# Shaping a nanobody against a sugar-binding domain

The target is a protein containing a glycosyl hydrolase family 2 sugar-binding domain, and the sequence here may cover just one of its domains.

Target sequence: MPEHWIRLRGGWEWQTGAADADVAIKRPVTLPIEWPVVGQAGPVRLLRRFGCPPIDPLRESLTLRLEKVPGLLAVQLNGHVLEGPLDETLTFRLAPESIGPLLAKNLLILEVDPTRATRPGETWGQIALIVDAPKRG

Starting nanobody: QVQLQESGGGLVQSGGSLRLSCAASRNVRISYPVGWYRQAPGNQRELVASISLSGSTDYVDSVKGRFTISRDIAENTVYLQMNSLNPEDTAVYYCKGDLVYDGDLDTYWGKGTQVTVSS

Here is the predicted structure of the unmutated complex.
């Protein structure tokens, strides 16, 4: 089977505010989005819940791919910080030995520096899960 | 159950040091940010230090240079190293953080740990 992509467009929640601020702002967003030029100062969190894709874990693997994510500071899946060099395009293999098995309900969190994310006329955040084709057989 | 737990408080002489720990229950992961707060008698609870998901830190001015927030992601623990303590640092110290379990995210406070600095 060829690989296929599951785009994570809707269902994101945008959160802003300092840890001690009572003025945290939460709103739904769809990605990709044109990042507001006049954004909050502190870091922004983007949260996305997703169900486990119907995959055969013995024959298929899952990769998280992020494209056009300037200002990305960190990625966390189900409480596991995903390590690797941060760039505007990056991938993370979602291997059970590193992050545990995917759950029926998963939580993806991105932390973003809004001052680096703003690019007039450009959209931010093409986020997808990639189901790789069977490897042998 | 799901909880945050502080440890490391106690009585210390002025100029001394203490290290506080904040750990989440088994099978629960810290999501960040995590903050250390303190509350002296008669005062409001105030943020002292915070650490974000990316590892960025922030401090209230009165503790800069004396306190250091840090974390051990593998041990699911956040620390507050407190040096050059003075009596005005006397307070109950709390950690606050978002915890992730079974795809859910909720905010929790620890029960607090007393820090007393004698002159």
């Amino acid at each position: 089977m060829p690989e296929h992509w599951i785009r994570l467009r809707g269902g994101w929640e945008w959160q802003t505010g300092a840890a001690d601020a009572d003025v945290a702002i939460k709103r739904p967003v769809t990605l990709p989005i044109e990042w507001p030029v006049v954004g909050q100062a502190g870091p922004v969190r983007l949260l996305r819940r997703f169900g486990c894709p119907p995959i055969d874990p013995l024959r298929e693997s899952l990769t998280l791919r992020l494209e056009k994510v300037p200002g990305l500071l960190a990625v966390q899946l189900n409480g596991h910080v995903l390590e690797g060099p941060l760039d505007e395009t990056l991938t993370f293999r979602l291997a059970p030995e590193s992050i545990g098995p995917l759950l029926a309900k998963n939580l993806l969190i991105l932390e973003v520096d809004p001052t680096r994310a703003t690019r007039p006329g450009e959209t931010w955040g093409q986020i997808a899960l990639i189901v790789d084709a069977p490897k042998r057989g | 159950q799901v909880q945050l737990q502080e440890s490391g408080g106690g009585l210390v002489q002025s100029g001394g040091s203490l290290r506080l720990s904040c750990a989440a229950s088994r099978n629960v992961r810290i999501s960040y940010p995590v903050g250390w707060y303190r509350q002296a008698p008669g005062n409001q609870r105030e943020l002292v230090a915070s650490i974000s998901l990316s590892g960025s830190t922030d401090y209230v001015d009165s503790v800069k240079g004396r306190f250091t927030i840090s974390r051990d992601i593998a041990e699911n623990t956040v620390y507050l190293q407190m040096n050059s303590l003075n009596p005005e640092d006397t307070a109950v110290y709390y950690c606050k953080g978002d915890l992730v379990y079974d795809g859910d995210l909720d905010t929790y406070w620890g029960k607090g740990t007393q820090v007393t600095v004698s002159s």

The site spans target strands carrying Arg45, Arg49, Gln76, Lys105, Leu107 and Glu111, with loops around Ala19, Pro43 and Gly79. Numbering is sequential along each chain, without an antibody scheme. All structures and binding effects here are computed predictions, not experimental findings.

Each variant is made from, and compared with, the best design so far, called the baseline.

## L53Y and S54Q

In the binder's CDR2, Leu53 packs against target Ala74, Gln76 and Glu111, while Ser54 touches target Leu73. Both hydrogen-bond to Glu111. Suppose L53Y and S54Q are introduced. What happens to binding?

Result: It would probably weaken sharply. No reliable pose emerges. Two larger side chains may crowd this patch, though their effects cannot be separated.

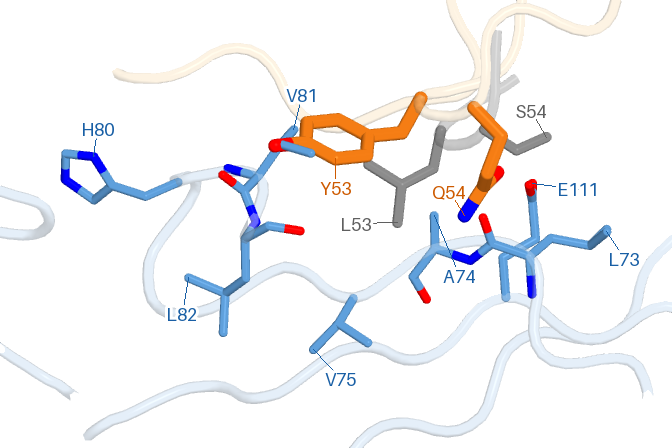
L53Y and S54Q laid onto the baseline's pose near target Leu73, Ala74 and Glu111, with old side chains gray, new ones orange and target residues blue. Here and below, any dashes link polar atoms that lie close in one sampled model; some don't hold up in repeat predictions, and the text doesn't count them.

## L53F

Binder Leu53 lies on target Ala74, Gln76 and Glu111. Does L53F alone confer improved recognition?

Result: No, predicted recognition is far worse. Again the binding arrangement is uncertain. Phenylalanine is still hydrophobic, so shape is the likely problem.

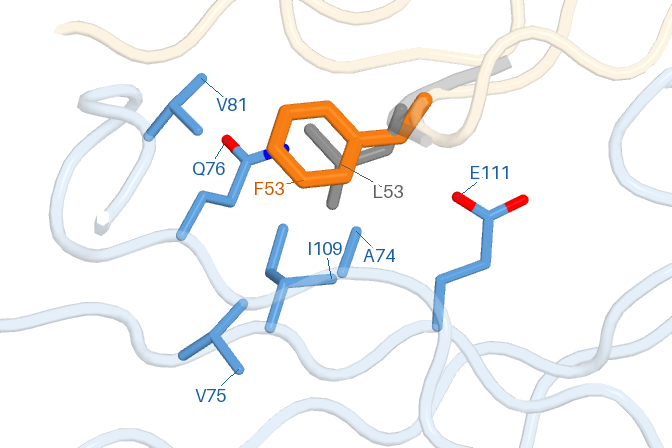
L53F beside target Ala74, Gln76 and Glu111.

## G103P and L105A

In the binder's CDR3, Gly103 grazes target Arg49, Leu103, Lys105 and Leu107, and Leu105 rests on that same Leu107. Any binding penalty from G103P with L105A?

Result: Yes, a large predicted penalty, with no dependable pose. Proline restricts the backbone and alanine removes hydrophobic surface; either could be responsible.

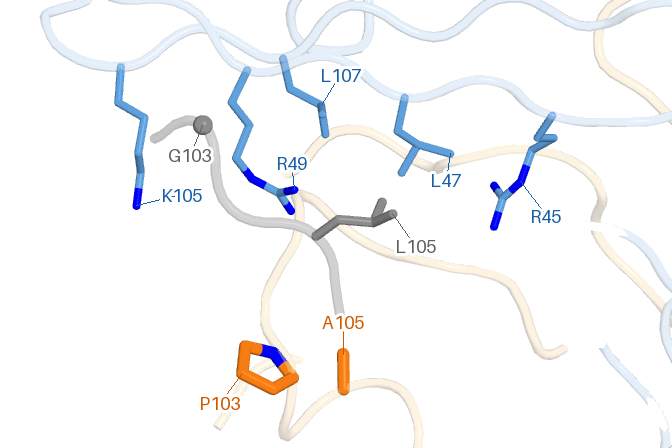
G103P and L105A laid onto the baseline's pose near target Arg49, Lys105 and Leu107.

## G103R

Binder Gly103 has only those glancing contacts. Is the interaction likely to be reinforced by G103R?

Result: No, it is likely undermined. Arginine packs on target Leu103, Lys105 and Asn106 and hydrogen-bonds to the Lys105 backbone. Binder Lys96 gains a salt bridge to target Asp20, but binder Tyr37 loses its bond to target Ala19. The loop may need glycine's flexibility more than extra contacts.

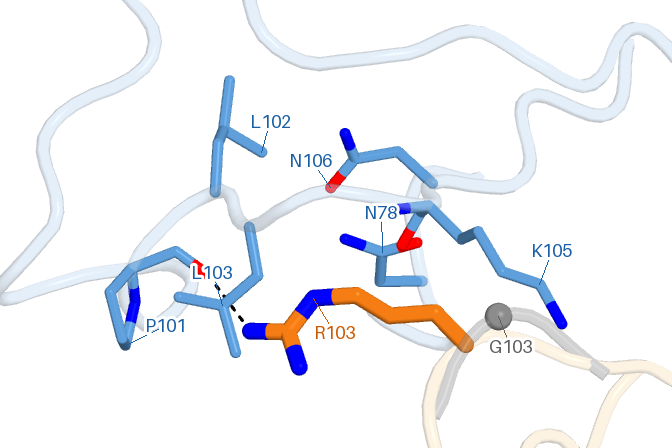
G103R beside target Leu103, Lys105 and Asn106.

## S52R and S54T

Binder Ser52 and Ser54 both hydrogen-bond to target Glu111. We need a binder at least as good as the baseline. Does S52R with S54T clear that bar?

Result: No, it is predicted to fall short. Arg52 packs on target Pro43 and forms no salt bridge, while Thr54 only brushes target Leu73. Binder positions 52 to 54 all lose their hydrogen bonds to Glu111, a plausible cause.

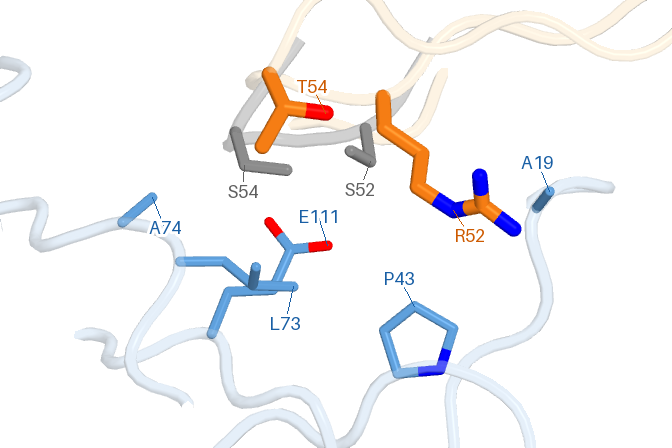
S52R and S54T near target Pro43, Leu73 and Glu111.

## I30F

In the binder's CDR1, Ile30 hydrogen-bonds to target Gln76 through its backbone. Suppose we introduce I30F. How does binding respond?

Result: Probably little change at all, and the baseline stays. The bond survives, as suits a contact needing no particular side chain. Binder Ser31 switches its hydrogen bond from target Gln76 to Arg45.

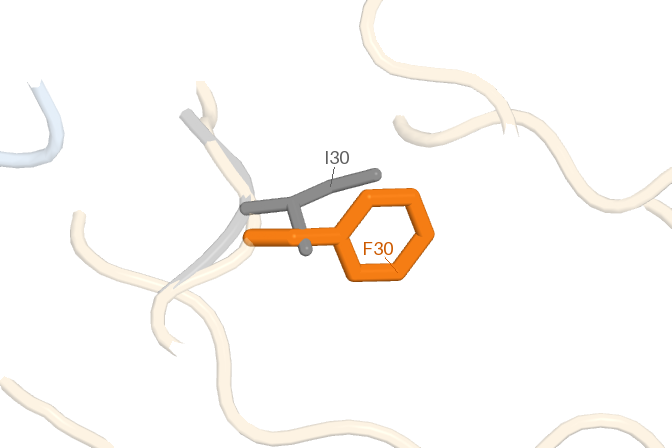
I30F, with no target residue close enough to be drawn.

## Y32W and S52Y

Binder Tyr32 makes a backbone hydrogen bond to target Arg45, and binder Ser52 bonds to target Glu111. Do Y32W and S52Y confer improved recognition?

Result: Yes, predicted recognition improves, and both enter the baseline. Trp32 keeps the backbone bond, Tyr52 packs on target Ala19, Pro43 and Glu111, and binder Ser31 turns from target Gln76 to Arg45. The ring's broad contact may outweigh serine's lost bond, but neither replacement is tested alone.

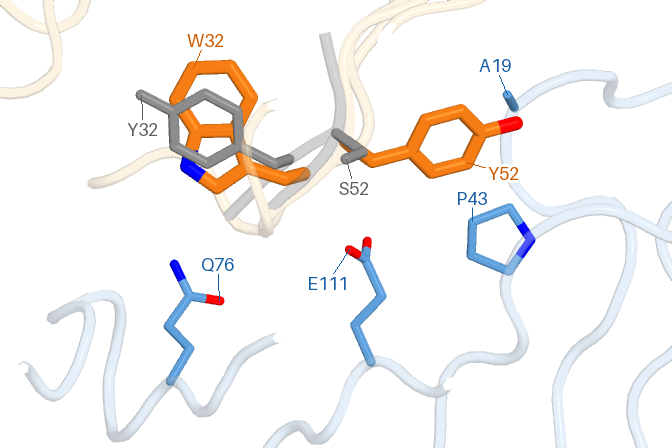
Y32W and S52Y with target Ala19, Pro43, Gln76 and Glu111.

## I30N and D104E

Binder Ile30 has its backbone bond to target Gln76, and binder Asp104 forms a salt bridge with target Lys105. Any penalty from I30N with D104E?

Result: Yes, a heavy one in the model. Both interactions persist, though binder Ser31 loses its bond to target Arg45. The contacts do not explain so large a drop.

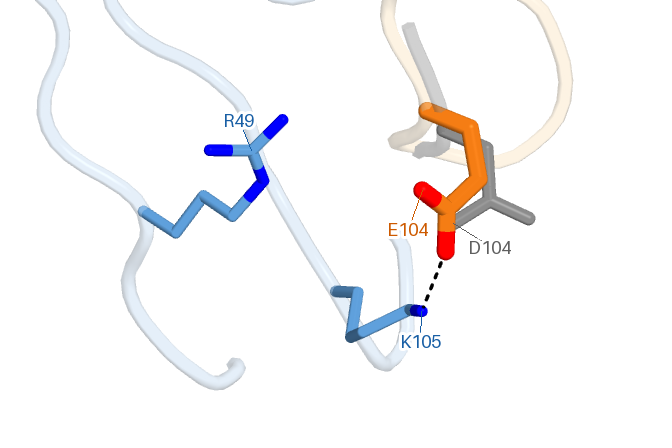
D104E beside target Arg49 and Lys105.

## W32F and L53T

Binder Trp32 bonds to target Arg45 through its backbone, while binder Leu53 covers target Ala74, Gln76 and Glu111. Are W32F and L53T likely to reinforce the interaction?

Result: No, they likely undermine it severely. Phe32 keeps its bond and Thr53 adds hydrogen bonds to Gln76 and Glu111, but binder Ile30 loses its bond to Gln76. Polar contacts may be a poor substitute for leucine's fit, although W32F could contribute.

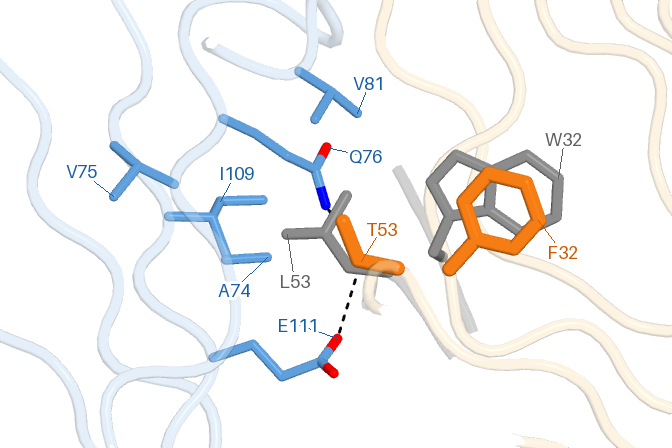
W32F and L53T with target Ala74, Gln76, Val81 and Glu111.

## Y52R

Binder Tyr52 lies against target Ala19, Pro43 and Glu111. Does a Y52R variant at least match the baseline?

Result: No, it falls short in the prediction. Arginine touches Pro43 and Glu111 without a salt bridge and loses Ala19, while binder Leu53 loses its backbone bond to Glu111. A flat ring seems to suit this surface better than a flexible, charged chain.

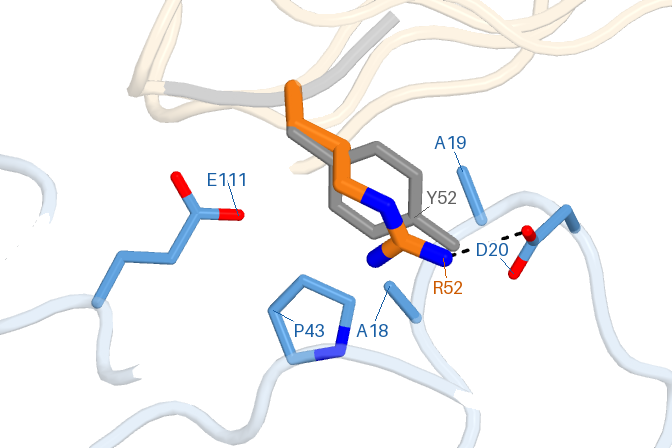
Y52R beside target Ala19, Pro43 and Glu111.

## I30F and S31T

Binder Ile30 and Ser31 hydrogen-bond to target Gln76 and Arg45, respectively. Suppose I30F and S31T come in together. What happens?

Result: Binding would probably weaken. Thr31 takes over the backbone bond to Gln76 and packs on target Ile109, while Phe30 makes little contact. Since I30F was neutral on the earlier baseline, threonine's extra bulk is the suspect, though unproven.

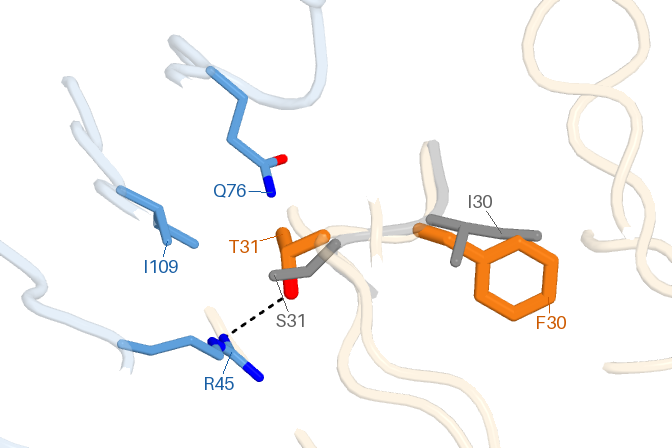
I30F and S31T with target Arg45, Gln76 and Ile109.

## S31E and S50V

Binder Ser31 bonds to target Arg45, and Ser50 in the binder's CDR2 just reaches target Ala19. Do S31E and S50V improve recognition?

Result: No, modelled recognition worsens greatly, with no trustworthy pose. Glutamate could in principle pair with Arg45, but either larger side chain may lack room.

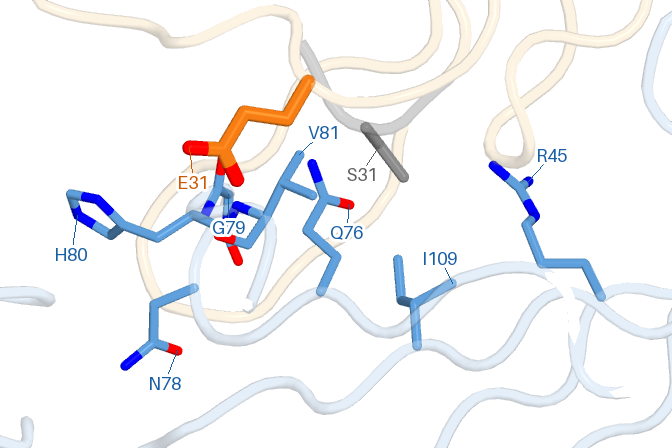
S31E laid onto the baseline's pose near target Arg45, Gln76 and Ile109.

## S56R and V100L

Ser56 in the binder's CDR2 skims target Pro43, and Val100 in its CDR3 packs on target Asn78 and Gly79. Any penalty from S56R with V100L?

Result: None; the prediction is a bonus, and both join the baseline. Arg56 packs on target Leu73 and forms a salt bridge with target Asp113, despite the like charge of target Arg116 nearby. Leu100 keeps only the Asn78 contact. The new charge pair may help, but its share is unknown.

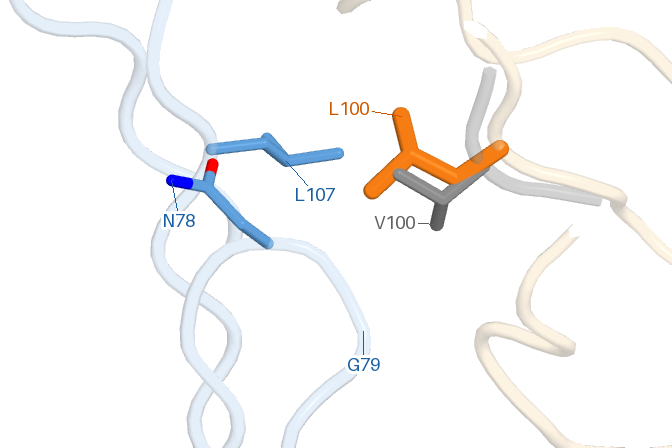
V100L beside target Asn78, Gly79 and Leu107.

## Y52R alongside Arg56

Binder Tyr52 now packs on target Pro43 and Glu111. Is Y52R likely to reinforce the interaction in this setting?

Result: No, it likely weakens it greatly. Arginine keeps both contacts but again forms no salt bridge, and binder Ser31 shifts from target Arg45 to Gln76. Repulsion from binder Arg56 might add to the cost of losing the ring.

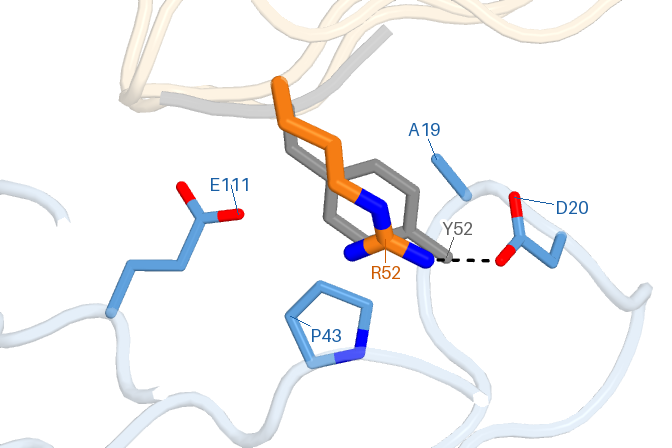
Y52R near target Ala19, Asp20, Pro43 and Glu111.

## L53V

Binder Leu53 still sits on target Ala74, Gln76 and Glu111. We want to equal or beat the baseline. Does L53V manage it?

Result: No, it is predicted to fall far short. Valine keeps those contacts and adds target Val81, but binder Ile30 and Ser54 lose their backbone bonds to Gln76 and Glu111. With larger and smaller residues both faring badly, leucine's shape seems to set the spacing.

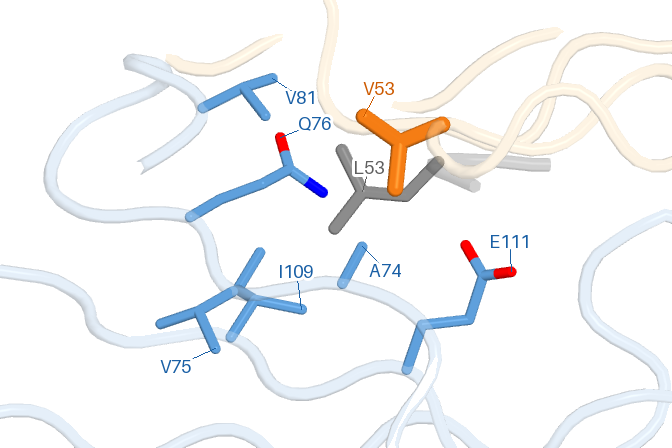
L53V beside target Ala74, Gln76, Val81 and Glu111.

## K96L and D98Y

In the binder's CDR3, Lys96 hydrogen-bonds to the backbone of target Ala18, and Asp98 forms a salt bridge with target Arg45. Suppose we make K96L and D98Y. Where does binding go?

Result: It would probably drop steeply. Leu96 hardly reaches target Ala21, and Tyr98 merely packs on Arg45. Losing the two polar interactions is the likely cost.

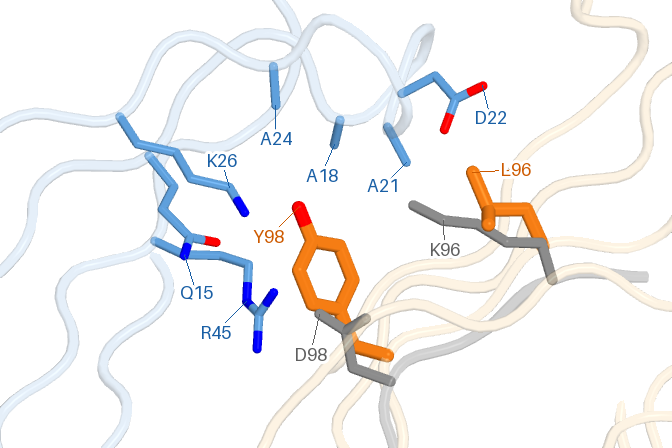
K96L and D98Y near target Ala18, Ala21 and Arg45.

## P33A

Pro33 in the binder's CDR1 packs on target Ala18, Ala19 and Arg45. Does P33A confer better recognition?

Result: No, computed recognition is much worse. Alanine retains only Ala19, and binder Ser31 and Trp32 both lose their hydrogen bonds to Arg45. Proline's rigid ring probably holds the loop in position.

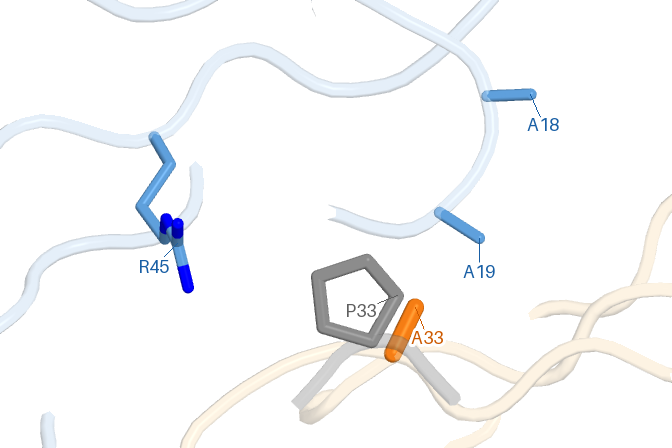
P33A beside target Ala18, Ala19 and Arg45.

## S31A

Binder Ser31 hydrogen-bonds to target Arg45. Any penalty from removing its hydroxyl with S31A?

Result: None; binding is predicted to improve, and this becomes the baseline. Ala31 bonds to Arg45 through its backbone. A small side chain may let the loop settle, consistent with the poorer variants containing threonine or glutamate here.

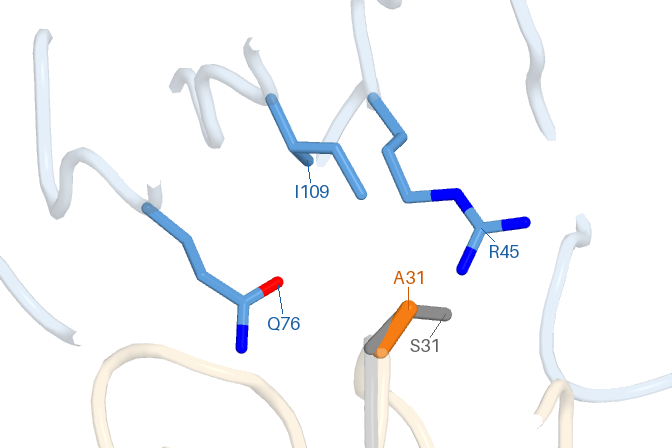
S31A beside target Arg45, Gln76 and Ile109.

## What this target wants

The best design carries S31A, Y32W, S52Y, S56R and V100L. It has a confidently modelled interface and is predicted to bind far better than the start.

Final sequence: QVQLQESGGGLVQSGGSLRLSCAASRNVRIAWPVGWYRQAPGNQRELVASIYLSGRTDYVDSVKGRFTISRDIAENTVYLQMNSLNPEDTAVYYCKGDLLYDGDLDTYWGKGTQVTVSS

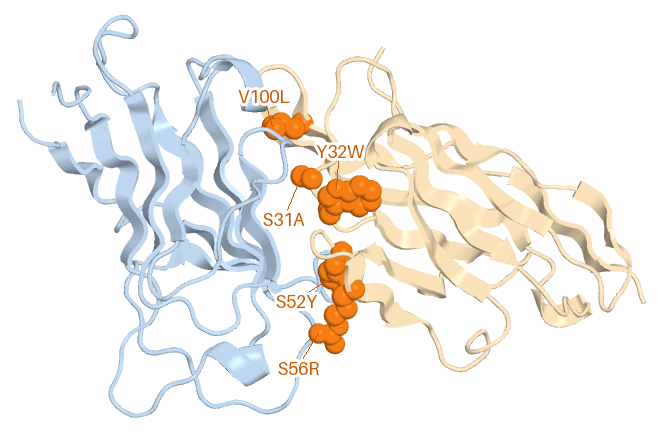
The final complex, with the target pale blue, the binder pale orange and side chains that differ from the start as orange spheres.

In the binder's CDR1, the predictions favor backbone hydrogen bonds from positions 30 to 32 to target Gln76 and Arg45, with a small residue at 31 and proline at 33. In CDR2, they favor tyrosine at 52 against target Pro43, leucine at 53, and serine at 54 bonding to target Glu111. Binder Trp32, Arg56 and Leu100 are supported only as members of pairs, and the Arg56 salt bridge is not evident in the final model.

In CDR3, the favored design keeps Lys96 against the backbone of target Ala18, aspartates at 98 and 104 facing target Arg45 and Lys105, glycine at 103, and Leu105 on target Leu107.

The predictions argue against arginine at binder positions 52 and 103, reshaping Leu53, replacing Pro33, and giving up the charges at 96 and 98 together. Added contacts appear to count for little when they disturb the loops' existing fit.